# Designing a nanobody against a DUF309 domain protein

A tryptophan sits on a helix among acidic residues, with a glycine-containing loop just beyond it. This is the site our nanobody faces on a DUF309 domain-containing protein from a Planctomycetota bacterium. All structures and binding effects described here are computed, not measured.

Target: MTEAPFRAAVELFNQARYLAAHELFDELWEAVEGGDSDFYKGLVQASIALHHFEEGNLEGAAMLYRGHRRSLAGFLPRHGGVDVARFLEDMQTFLGPVIRREPAPSFEDAPRPKIELR

Starting nanobody: QVQLVESGGGLVRTGGSLRLSCAASGSIFGFRKFKWYRQAPGLQREWIATIRSDGSVSYASSVEGRFTGSRENEETVYLYLNNLEPEDTAVYYCEVTVRDYYDSYWGQGTQVTVSS

Structure prediction before any mutation:
Amino acid sequence: MTEAPFRAAVELFNQARYLAAHELFDELWEAVEGGDSDFYKGLVQASIALHHFEEGNLEGAAMLYRGHRRSLAGFLPRHGGVDVARFLEDMQTFLGPVIRREPAPSFEDAPRPKIELR
Amino acid sequence: QVQLVESGGGLVRTGGSLRLSCAASGSIFGFRKFKWYRQAPGLQREWIATIRSDGSVSYASSVEGRFTGSRENEETVYLYLNNLEPEDTAVYYCEVTVRDYYDSYWGQGTQVTVSS
């Protein structure tokens, strides 16, 4: 899916405007029936996970991170112009320690996850 | 905590009608869209309808014109099954997504059996 609303959501995500990105992905998720529903849901969950992480709500971030992975698992390796495999890897690198209760990176210490479109 | 209960299934003859209900409880943050699915023995689960937070409904082509979804409130939706045929025999499932974490919950299903 390369429609203008989707690209806008991705751009907001890549600018670290996670709450705004989540709102656009949520609109896409609400509108879709069938197979792409979980694709958008996984992007909503990733956006909100990073928002909760910024706010210091690590339990909320962990729950949403787990949901995001379940939602996107069926869209490997690529879907809708998104390199899903790379995105899952980047999210795991950044938020995996939160799940494992290890020292988590700050955005100052590690690169932010990006959604890459081709 | 979140519970979903489908009801209203049963045995009907070809051409008959049923109303299925799906009632959700246990979320303090609210419920987003509800979806109806069905699964006949030996087949994959089939999406049939989505009932959105604003009450709008989308249908699979296989049931459009015969089935009608409606939303009573944030917690309760219905699916009206009209002009039933034996091919509509299935367990009907409801799914709801809750607001905060986008978690989905499913009911146990309600059996619909359509006899010749």
């Amino acid at each position: 899916m390369t429609e203008a609303p989707f690209r806008a959501a991705v751009e907001l995500f890549n600018q670290a405007r996670y709450l705004a990105a989540h709102e656009l992905f949520d609109e896409l998720w609400e509108a879709v029936e069938g197979g792409d529903s979980d694709f958008y849901k996984g992007l909503v969950q990733a956006s909100i996970a990073l928002h909760h992480f910024e706010e210091g709500n690590l339990e909320g971030a962990a729950m949403l991170y787990r949901g995001h992975r379940r939602s996107l698992a069926g869209f490997l390796p690529r879907h809708g112009g998104v390199d899903v495999a790379r995105f899952l890897e980047d999210m795991q690198t950044f938020l995996g320690p939160v799940i494992r209760r290890e020292p988590a990176p700050s955005f100052e210490d590690a690169p932010r996850p990006k959604i890459e479109l081709r | 905590q979140v519970q979903l209960v489908e009801s209203g299934g049963g045995l009907v003859r070809t051409g008959g009608s049923l109303r299925l209900s799906c009632a959700a409880s246990g979320s303090i943050f609210g419920f987003r869209k509800f979806k109806w699915y069905r699964q006949a023995p030996g087949l994959q689960r089939e999406w049939i309808a989505t009932i959105r937070s604003d009450g709008s409904v989308s249908y699979a082509s296989s049931v459009e014109g015969r089935f009608t979804g409606s939303r009573e409130n944030e917690e309760t939706v219905y699916l009206y099954l009209n002009n039933l045929e034996p091919e509509d025999t299935a367990v009907y499932y409801c799914e709801v997504t809750v607001r905060d974490y986008y978690d989905s919950y499913w009911g146990q299903g309600t059996q619909v059996t359509v006899s010749s």

Numbering runs sequentially along each chain, without an antibody scheme. Each mutant is built from and compared with the template, the best design so far. Replacements are always in the nanobody, whose binding loops are CDR1, CDR2 and CDR3.

1. What happens with histidine in place of Ser53 and tyrosine in place of Ser58 in CDR2, plus asparagine in place of Thr97 in CDR3? Result: predicted affinity is lower. In the template, Ser53 and Ser58 hydrogen-bond to the target's Glu30 and Glu33 respectively, and Thr97 rests on its Trp29. The mutant has no reliable pose. Rings may crowd the serine positions, but no single replacement can be blamed.

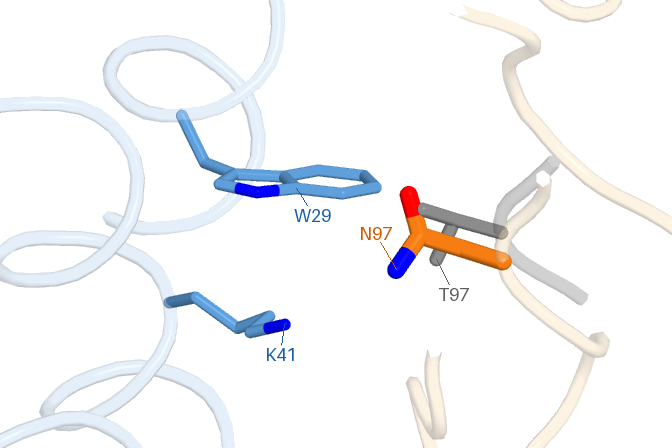
Asparagine in place of Thr97 near the target's Trp29 and Lys41, with the old side chain gray, the new one orange and target residues blue. Here and below, any dashes link polar atoms that lie close in one sampled model; the text follows the consensus of the predictions, so the two can differ.

2. How about isoleucine in place of Lys33 in CDR1, with tryptophan in place of Tyr102 and asparagine in place of Asp103 in CDR3? Result: the mutant underperforms in silico. Lys33 normally bonds to the target's backbone at Trp29 and Val32, while Asp103 only grazes its Arg70. Tyr102 nestles among the target's Asp26, Trp29, Lys41, Val44 and Gln45. Tryptophan may be too bulky there, though the new pose is too uncertain to tell.

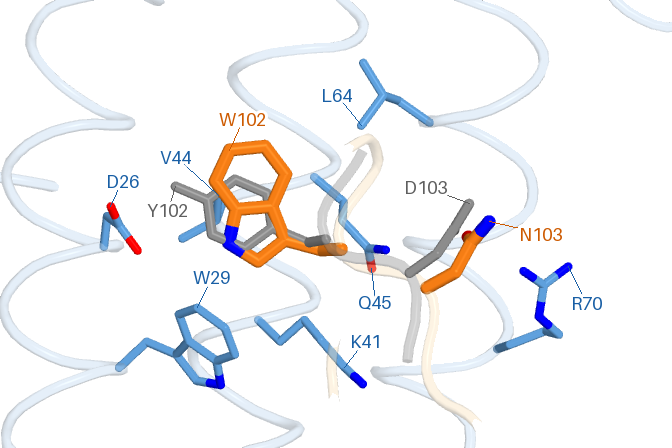
Tryptophan in place of Tyr102 and asparagine in place of Asp103, with target residues including Asp26, Trp29 and Arg70.

3. What follows from arginine in place of Lys35, tyrosine in place of Thr50, asparagine in place of Arg52 and aspartate in place of Tyr102? Result: this set, spanning all three loops, is predicted to be very damaging. The template's Lys35 bonds to the target's Ser37, Thr50 touches its Glu33, and Arg52 forms a salt bridge with that glutamate. No dependable complex emerges. Removing a positive charge and adding a negative one near the target's Asp26 plausibly suits this acidic surface poorly.

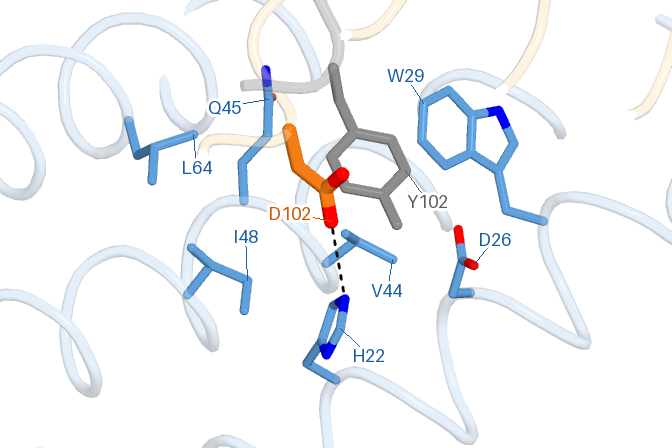
Aspartate in place of Tyr102, with target residues including His22, Asp26 and Trp29.

4. What does threonine in place of Ser53 do alone? Result: it is predicted to be tolerated, with about the same affinity, and the template stays. Ser53 bonds to the target's Glu30 through its backbone, and the similarly small, polar threonine also bonds to Glu30. Elsewhere, Tyr102 stops packing against the target's Asp26.

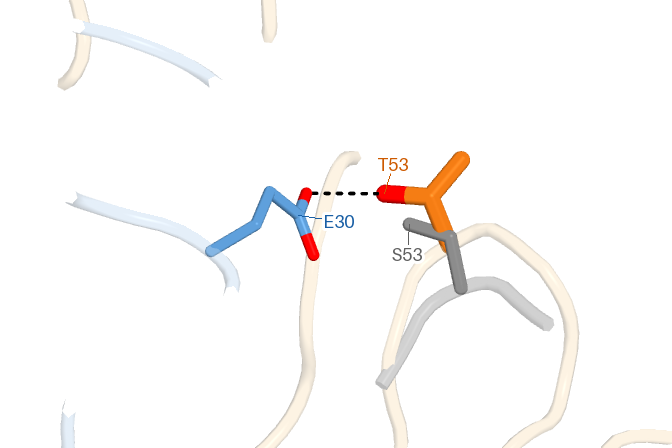
Threonine in place of Ser53 beside the target's Glu30.

5. What if threonine in place of Ser53 joins tyrosine in place of Phe29, isoleucine in place of Lys33 and glutamate in place of Asp103? Result: the mutant comes out ahead in the prediction and becomes the template. Ile33 gives up lysine's backbone bonds but still lies against the target's Trp29 and Glu30, a reasonable setting for a hydrophobic side chain. Thr53 bonds to Glu30, Glu103 brushes the target's Met63, and nanobody position 29 makes no lasting contact either way.

The neighbors adjust too. Lys35 gains a salt bridge to the target's Asp38, Arg52 loses its bridge to Glu33, and framework Trp47 shifts from the target's Glu33 to Gly34. The credit belongs to the set.

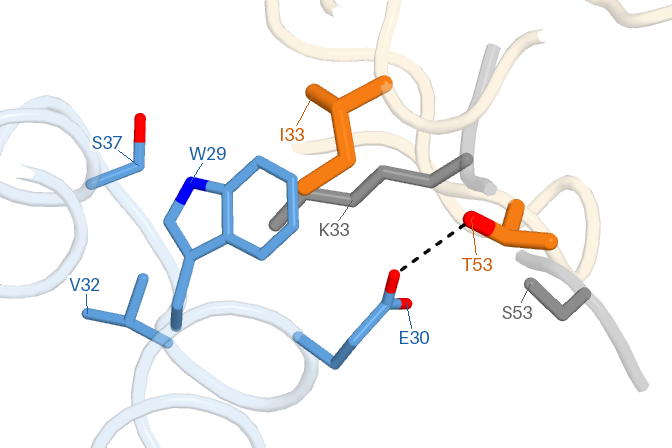
Isoleucine in place of Lys33 and threonine in place of Ser53, with the target's Trp29, Glu30, Val32 and Ser37.

6. How does the design respond to lysine in place of Arg32 in CDR1 and leucine in place of both Tyr101 and Tyr102 in CDR3? Result: predicted affinity is much lower. Arg32 ordinarily forms salt bridges with the target's Asp26 and Glu30, and Tyr101 covers its Gly60, Met63 and Leu64. The mutant cannot be placed with confidence. Keeping charge and hydrophobicity while changing shape appears insufficient somewhere in this trio.

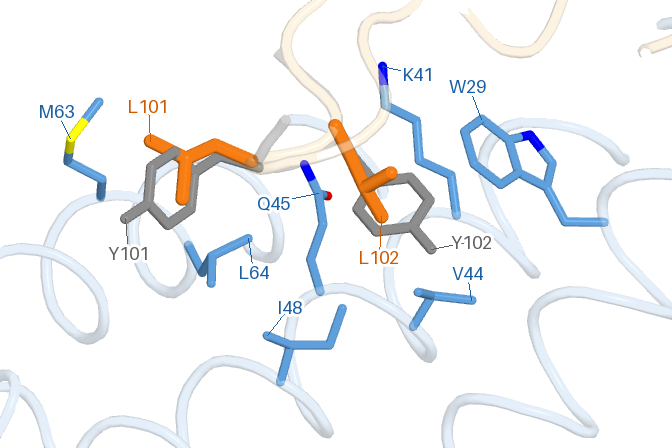
Leucine in place of Tyr101 and Tyr102, with target residues including Trp29, Met63 and Leu64.

7. What is the effect of glutamate in place of Asp100 in CDR3? Result: it is predicted to be advantageous and is carried forward. The side chain lengthens and keeps its charge. Neither version steadily touches the target, so contacts do not explain the gain.

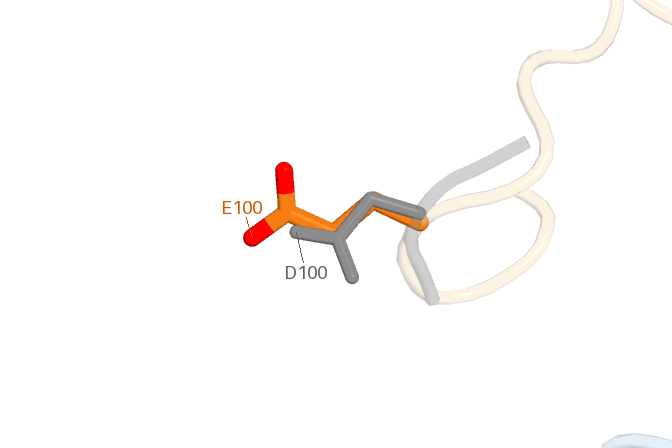
Glutamate in place of Asp100, with no target residue close enough to be drawn.

8. And asparagine in place of Tyr102, by itself? Result: the mutant falls far behind in the prediction. Tyrosine packs against the target's Trp29, Lys41 and Val44 and hydrogen-bonds to its Asp26, whereas the mutant finds no convincing pose. This lone replacement suggests that the position needs tyrosine's particular combination of a flat ring and a polar tip.

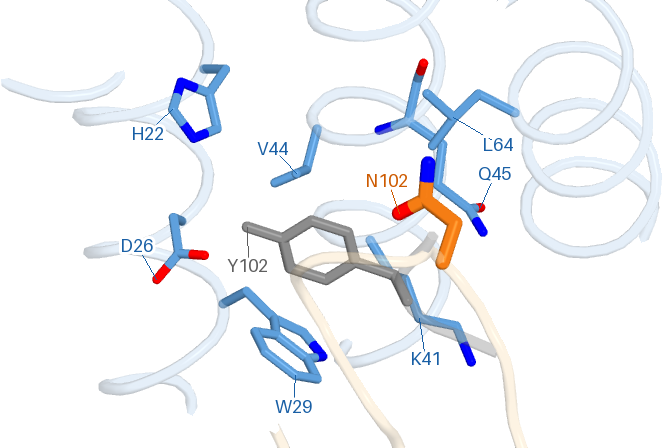
Asparagine in place of Tyr102, laid onto the earlier design's pose near the target's Asp26, Trp29 and Val44.

9. What comes of isoleucine in place of Arg32, phenylalanine in place of Ser58 and histidine in place of Tyr101? Result: the mutant strongly underperforms in silico, and its pose is uncertain. Isoleucine cannot reproduce Arg32's salt bridges, phenylalanine adds bulk where Ser58 touches the target's Glu33, and histidine offers less nonpolar surface to its Met63 and Leu64. Any of these could contribute.

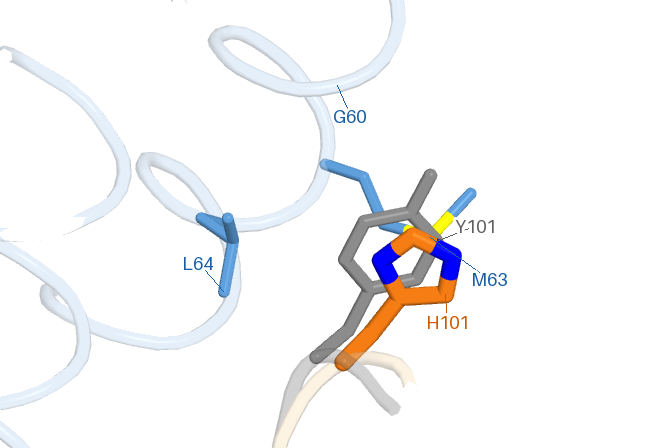
Histidine in place of Tyr101 beside the target's Gly60, Met63 and Leu64.

10. How does asparagine in place of Thr53, Thr97 and Tyr102 fare, together with leucine in place of Tyr101? Result: the combination is predicted to be severely damaging. The original residues reach the target's Glu30, Trp29 and Leu64, among others, and no trustworthy pose remains to compare. Asn102 alone produces a large predicted loss in mutant 8, so little can be learned about its companions.

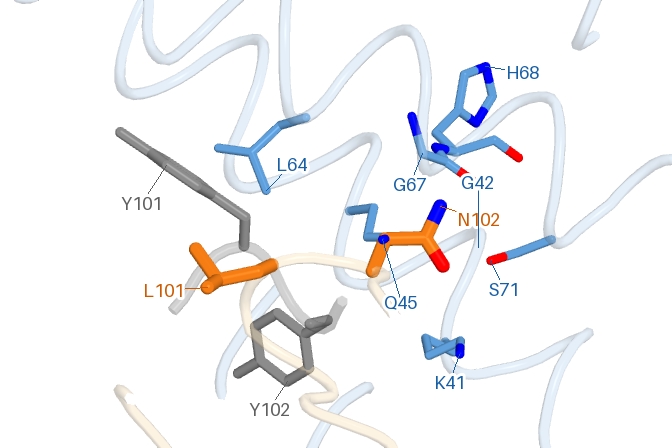
Asparagine in place of Tyr102 and leucine in place of Tyr101, laid onto the earlier design's pose near the target's Lys41, Gln45 and Leu64.

11. What about threonine in place of Ile28 and tyrosine in place of both Phe31 and Phe34, all in CDR1? Result: predicted affinity is much higher, and this becomes the template. None of these positions holds a steady target contact before or after, though Trp47 now also touches the target's Gly35. Each replacement adds a hydroxyl, which might favor a useful loop shape, but the contacts leave the size of the gain unexplained.

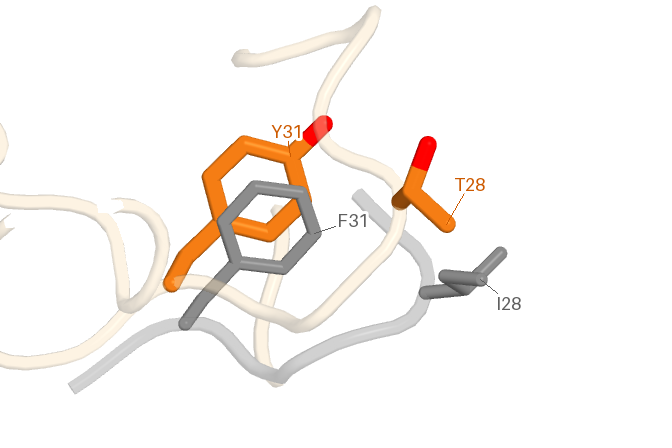
Threonine in place of Ile28 and tyrosine in place of Phe31, with no target residue close enough to be drawn.

12. What does threonine in place of Arg32 change? Result: the mutant comes out far behind in the prediction. Threonine still touches the target's Trp29, but the salt bridges to its Asp26 and Glu30 disappear. Thr53 also loses its bond to Glu30, and Trp47 leaves the target's Gly35. Packing on the tryptophan is apparently not enough here.

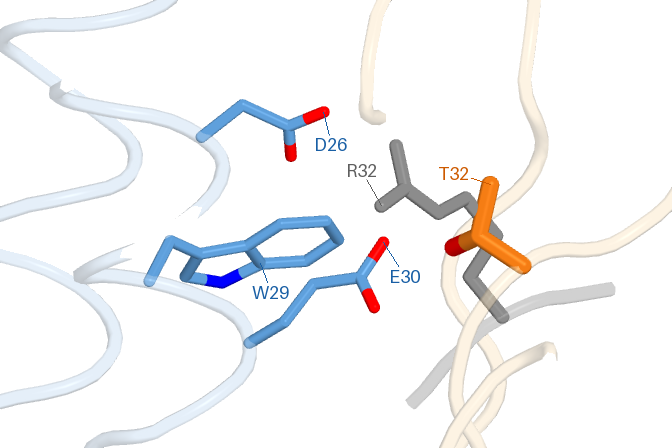
Threonine in place of Arg32, with the target's Asp26, Trp29 and Glu30.

13. How do valine in place of Ile33 and arginine in place of both Glu95 and Tyr101 play out? Result: predicted affinity drops sharply, with no credible pose. The template's Glu95 lies near the like-charged Asp38 of the target, so reversing its charge looks sensible. However, valine shortens a side chain resting on the target's Trp29, and Arg101 brings charge to its nonpolar Met63 and Leu64. These effects cannot be separated.

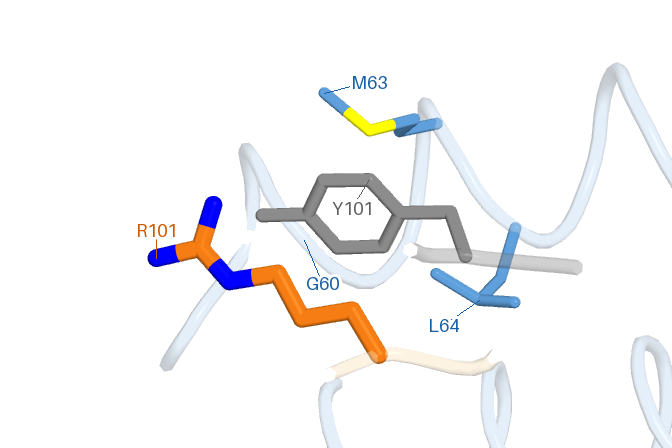
Arginine in place of Tyr101 beside the target's Gly60, Met63 and Leu64.

14. What about histidine in place of Arg32? Result: it is predicted to be highly damaging. Like threonine, histidine keeps contact with the target's Trp29 but loses the salt bridges, probably because it is shorter and mostly uncharged. Thr53 again lets go of the target's Glu30, Arg52 loses its bond to the target's backbone at Val32, and Trp47 trades the target's Gly35 for Glu33.

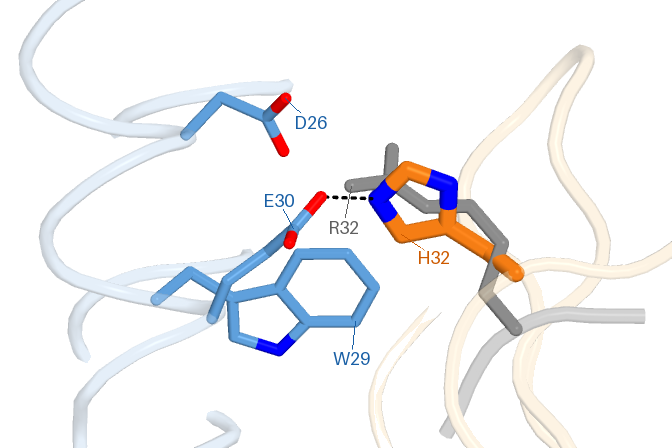
Histidine in place of Arg32, with the target's Asp26, Trp29 and Glu30.

15. What happens with phenylalanine in place of Arg32, tryptophan in place of Ile33, serine in place of Arg52 and arginine in place of Tyr102? Result: the mutant underperforms by a wide margin in silico, and its placement is unreliable. Arg32, Ile33 and Tyr102 normally share the target's Trp29, while Arg52 bonds to its backbone at Glu30 and Val32. Losing Arg32 or Tyr102 could suffice, judging from the single replacements.

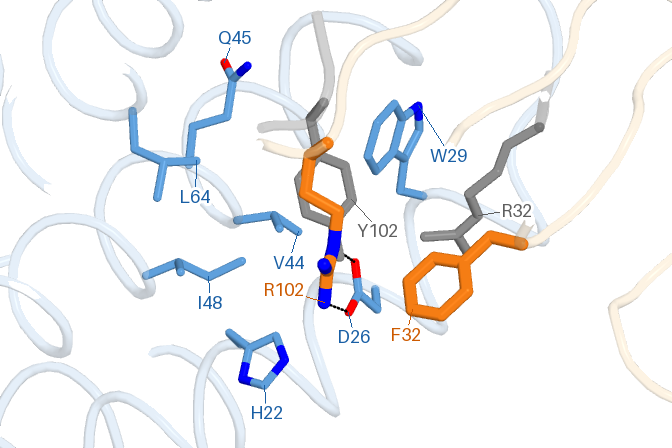
Arginine in place of Tyr102 and phenylalanine in place of Arg32, with target residues including Asp26, Trp29 and Val44.

16. How does histidine in place of both Arg32 and Tyr102 fare, with aspartate in place of Ser58? Result: predicted affinity is far lower, and no clear pose forms. Both residues that bond to the target's Asp26 are replaced, and Asp58 may repel its Glu33. His32 alone is costly in mutant 14, so the other effects remain uncertain.

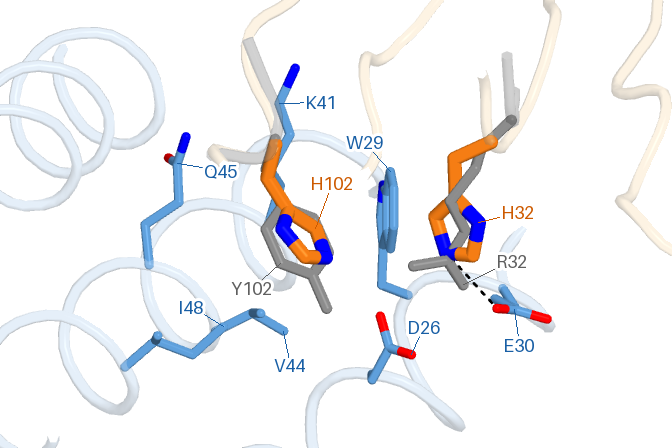
Histidine in place of Tyr102 and Arg32, with target residues including Asp26, Trp29 and Glu30.

The best design is mutant 11, which also carries the replacements from mutants 5 and 7. It comes out far ahead of the starting nanobody in the prediction, with a confidently modelled interface.

Final nanobody: QVQLVESGGGLVRTGGSLRLSCAASGSTYGYRIYKWYRQAPGLQREWIATIRTDGSVSYASSVEGRFTGSRENEETVYLYLNNLEPEDTAVYYCEVTVREYYESYWGQGTQVTVSS

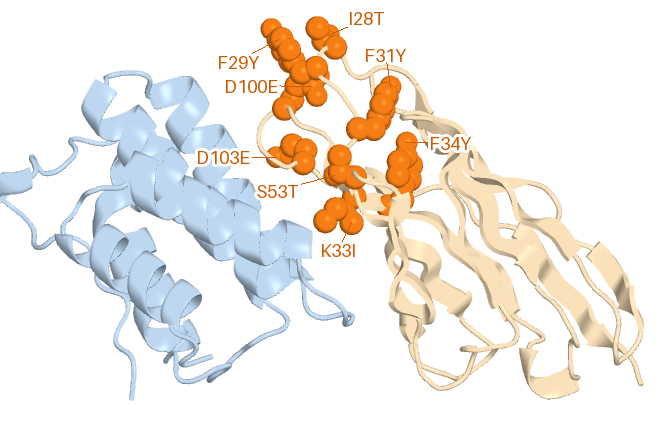
The whole final complex, with the target pale blue, the binder pale orange and side chains that differ from the start as orange spheres.

What does this target want? The predictions favor surrounding its Trp29 while satisfying the neighboring acids. The clearest preferences are for the nanobody's Arg32, a long, positive side chain reaching the target's Asp26 and Glu30, and Tyr102, a ring that packs on Trp29 and Val44 with a hydroxyl available for Asp26. Every mutant that alters either comes out behind.

Support for other positions is less direct. The favored design has hydrophobic Ile33 and small Thr97 on the target's Trp29, and aromatic Tyr101 over its Met63 and Leu64. Lys35 and Glu103 pair with the target's Asp38 and Arg70 respectively, Arg52 bonds to its backbone, and small, polar Thr53 and Ser58 meet its glutamates.

Away from the contacts, the predictions favor Glu100 and, as a group, Thr28, Tyr31 and Tyr34. They argue against giving up Arg32 or Tyr102 and, more tentatively, against bulky residues at nanobody positions 53 and 58 or any departure from Tyr101.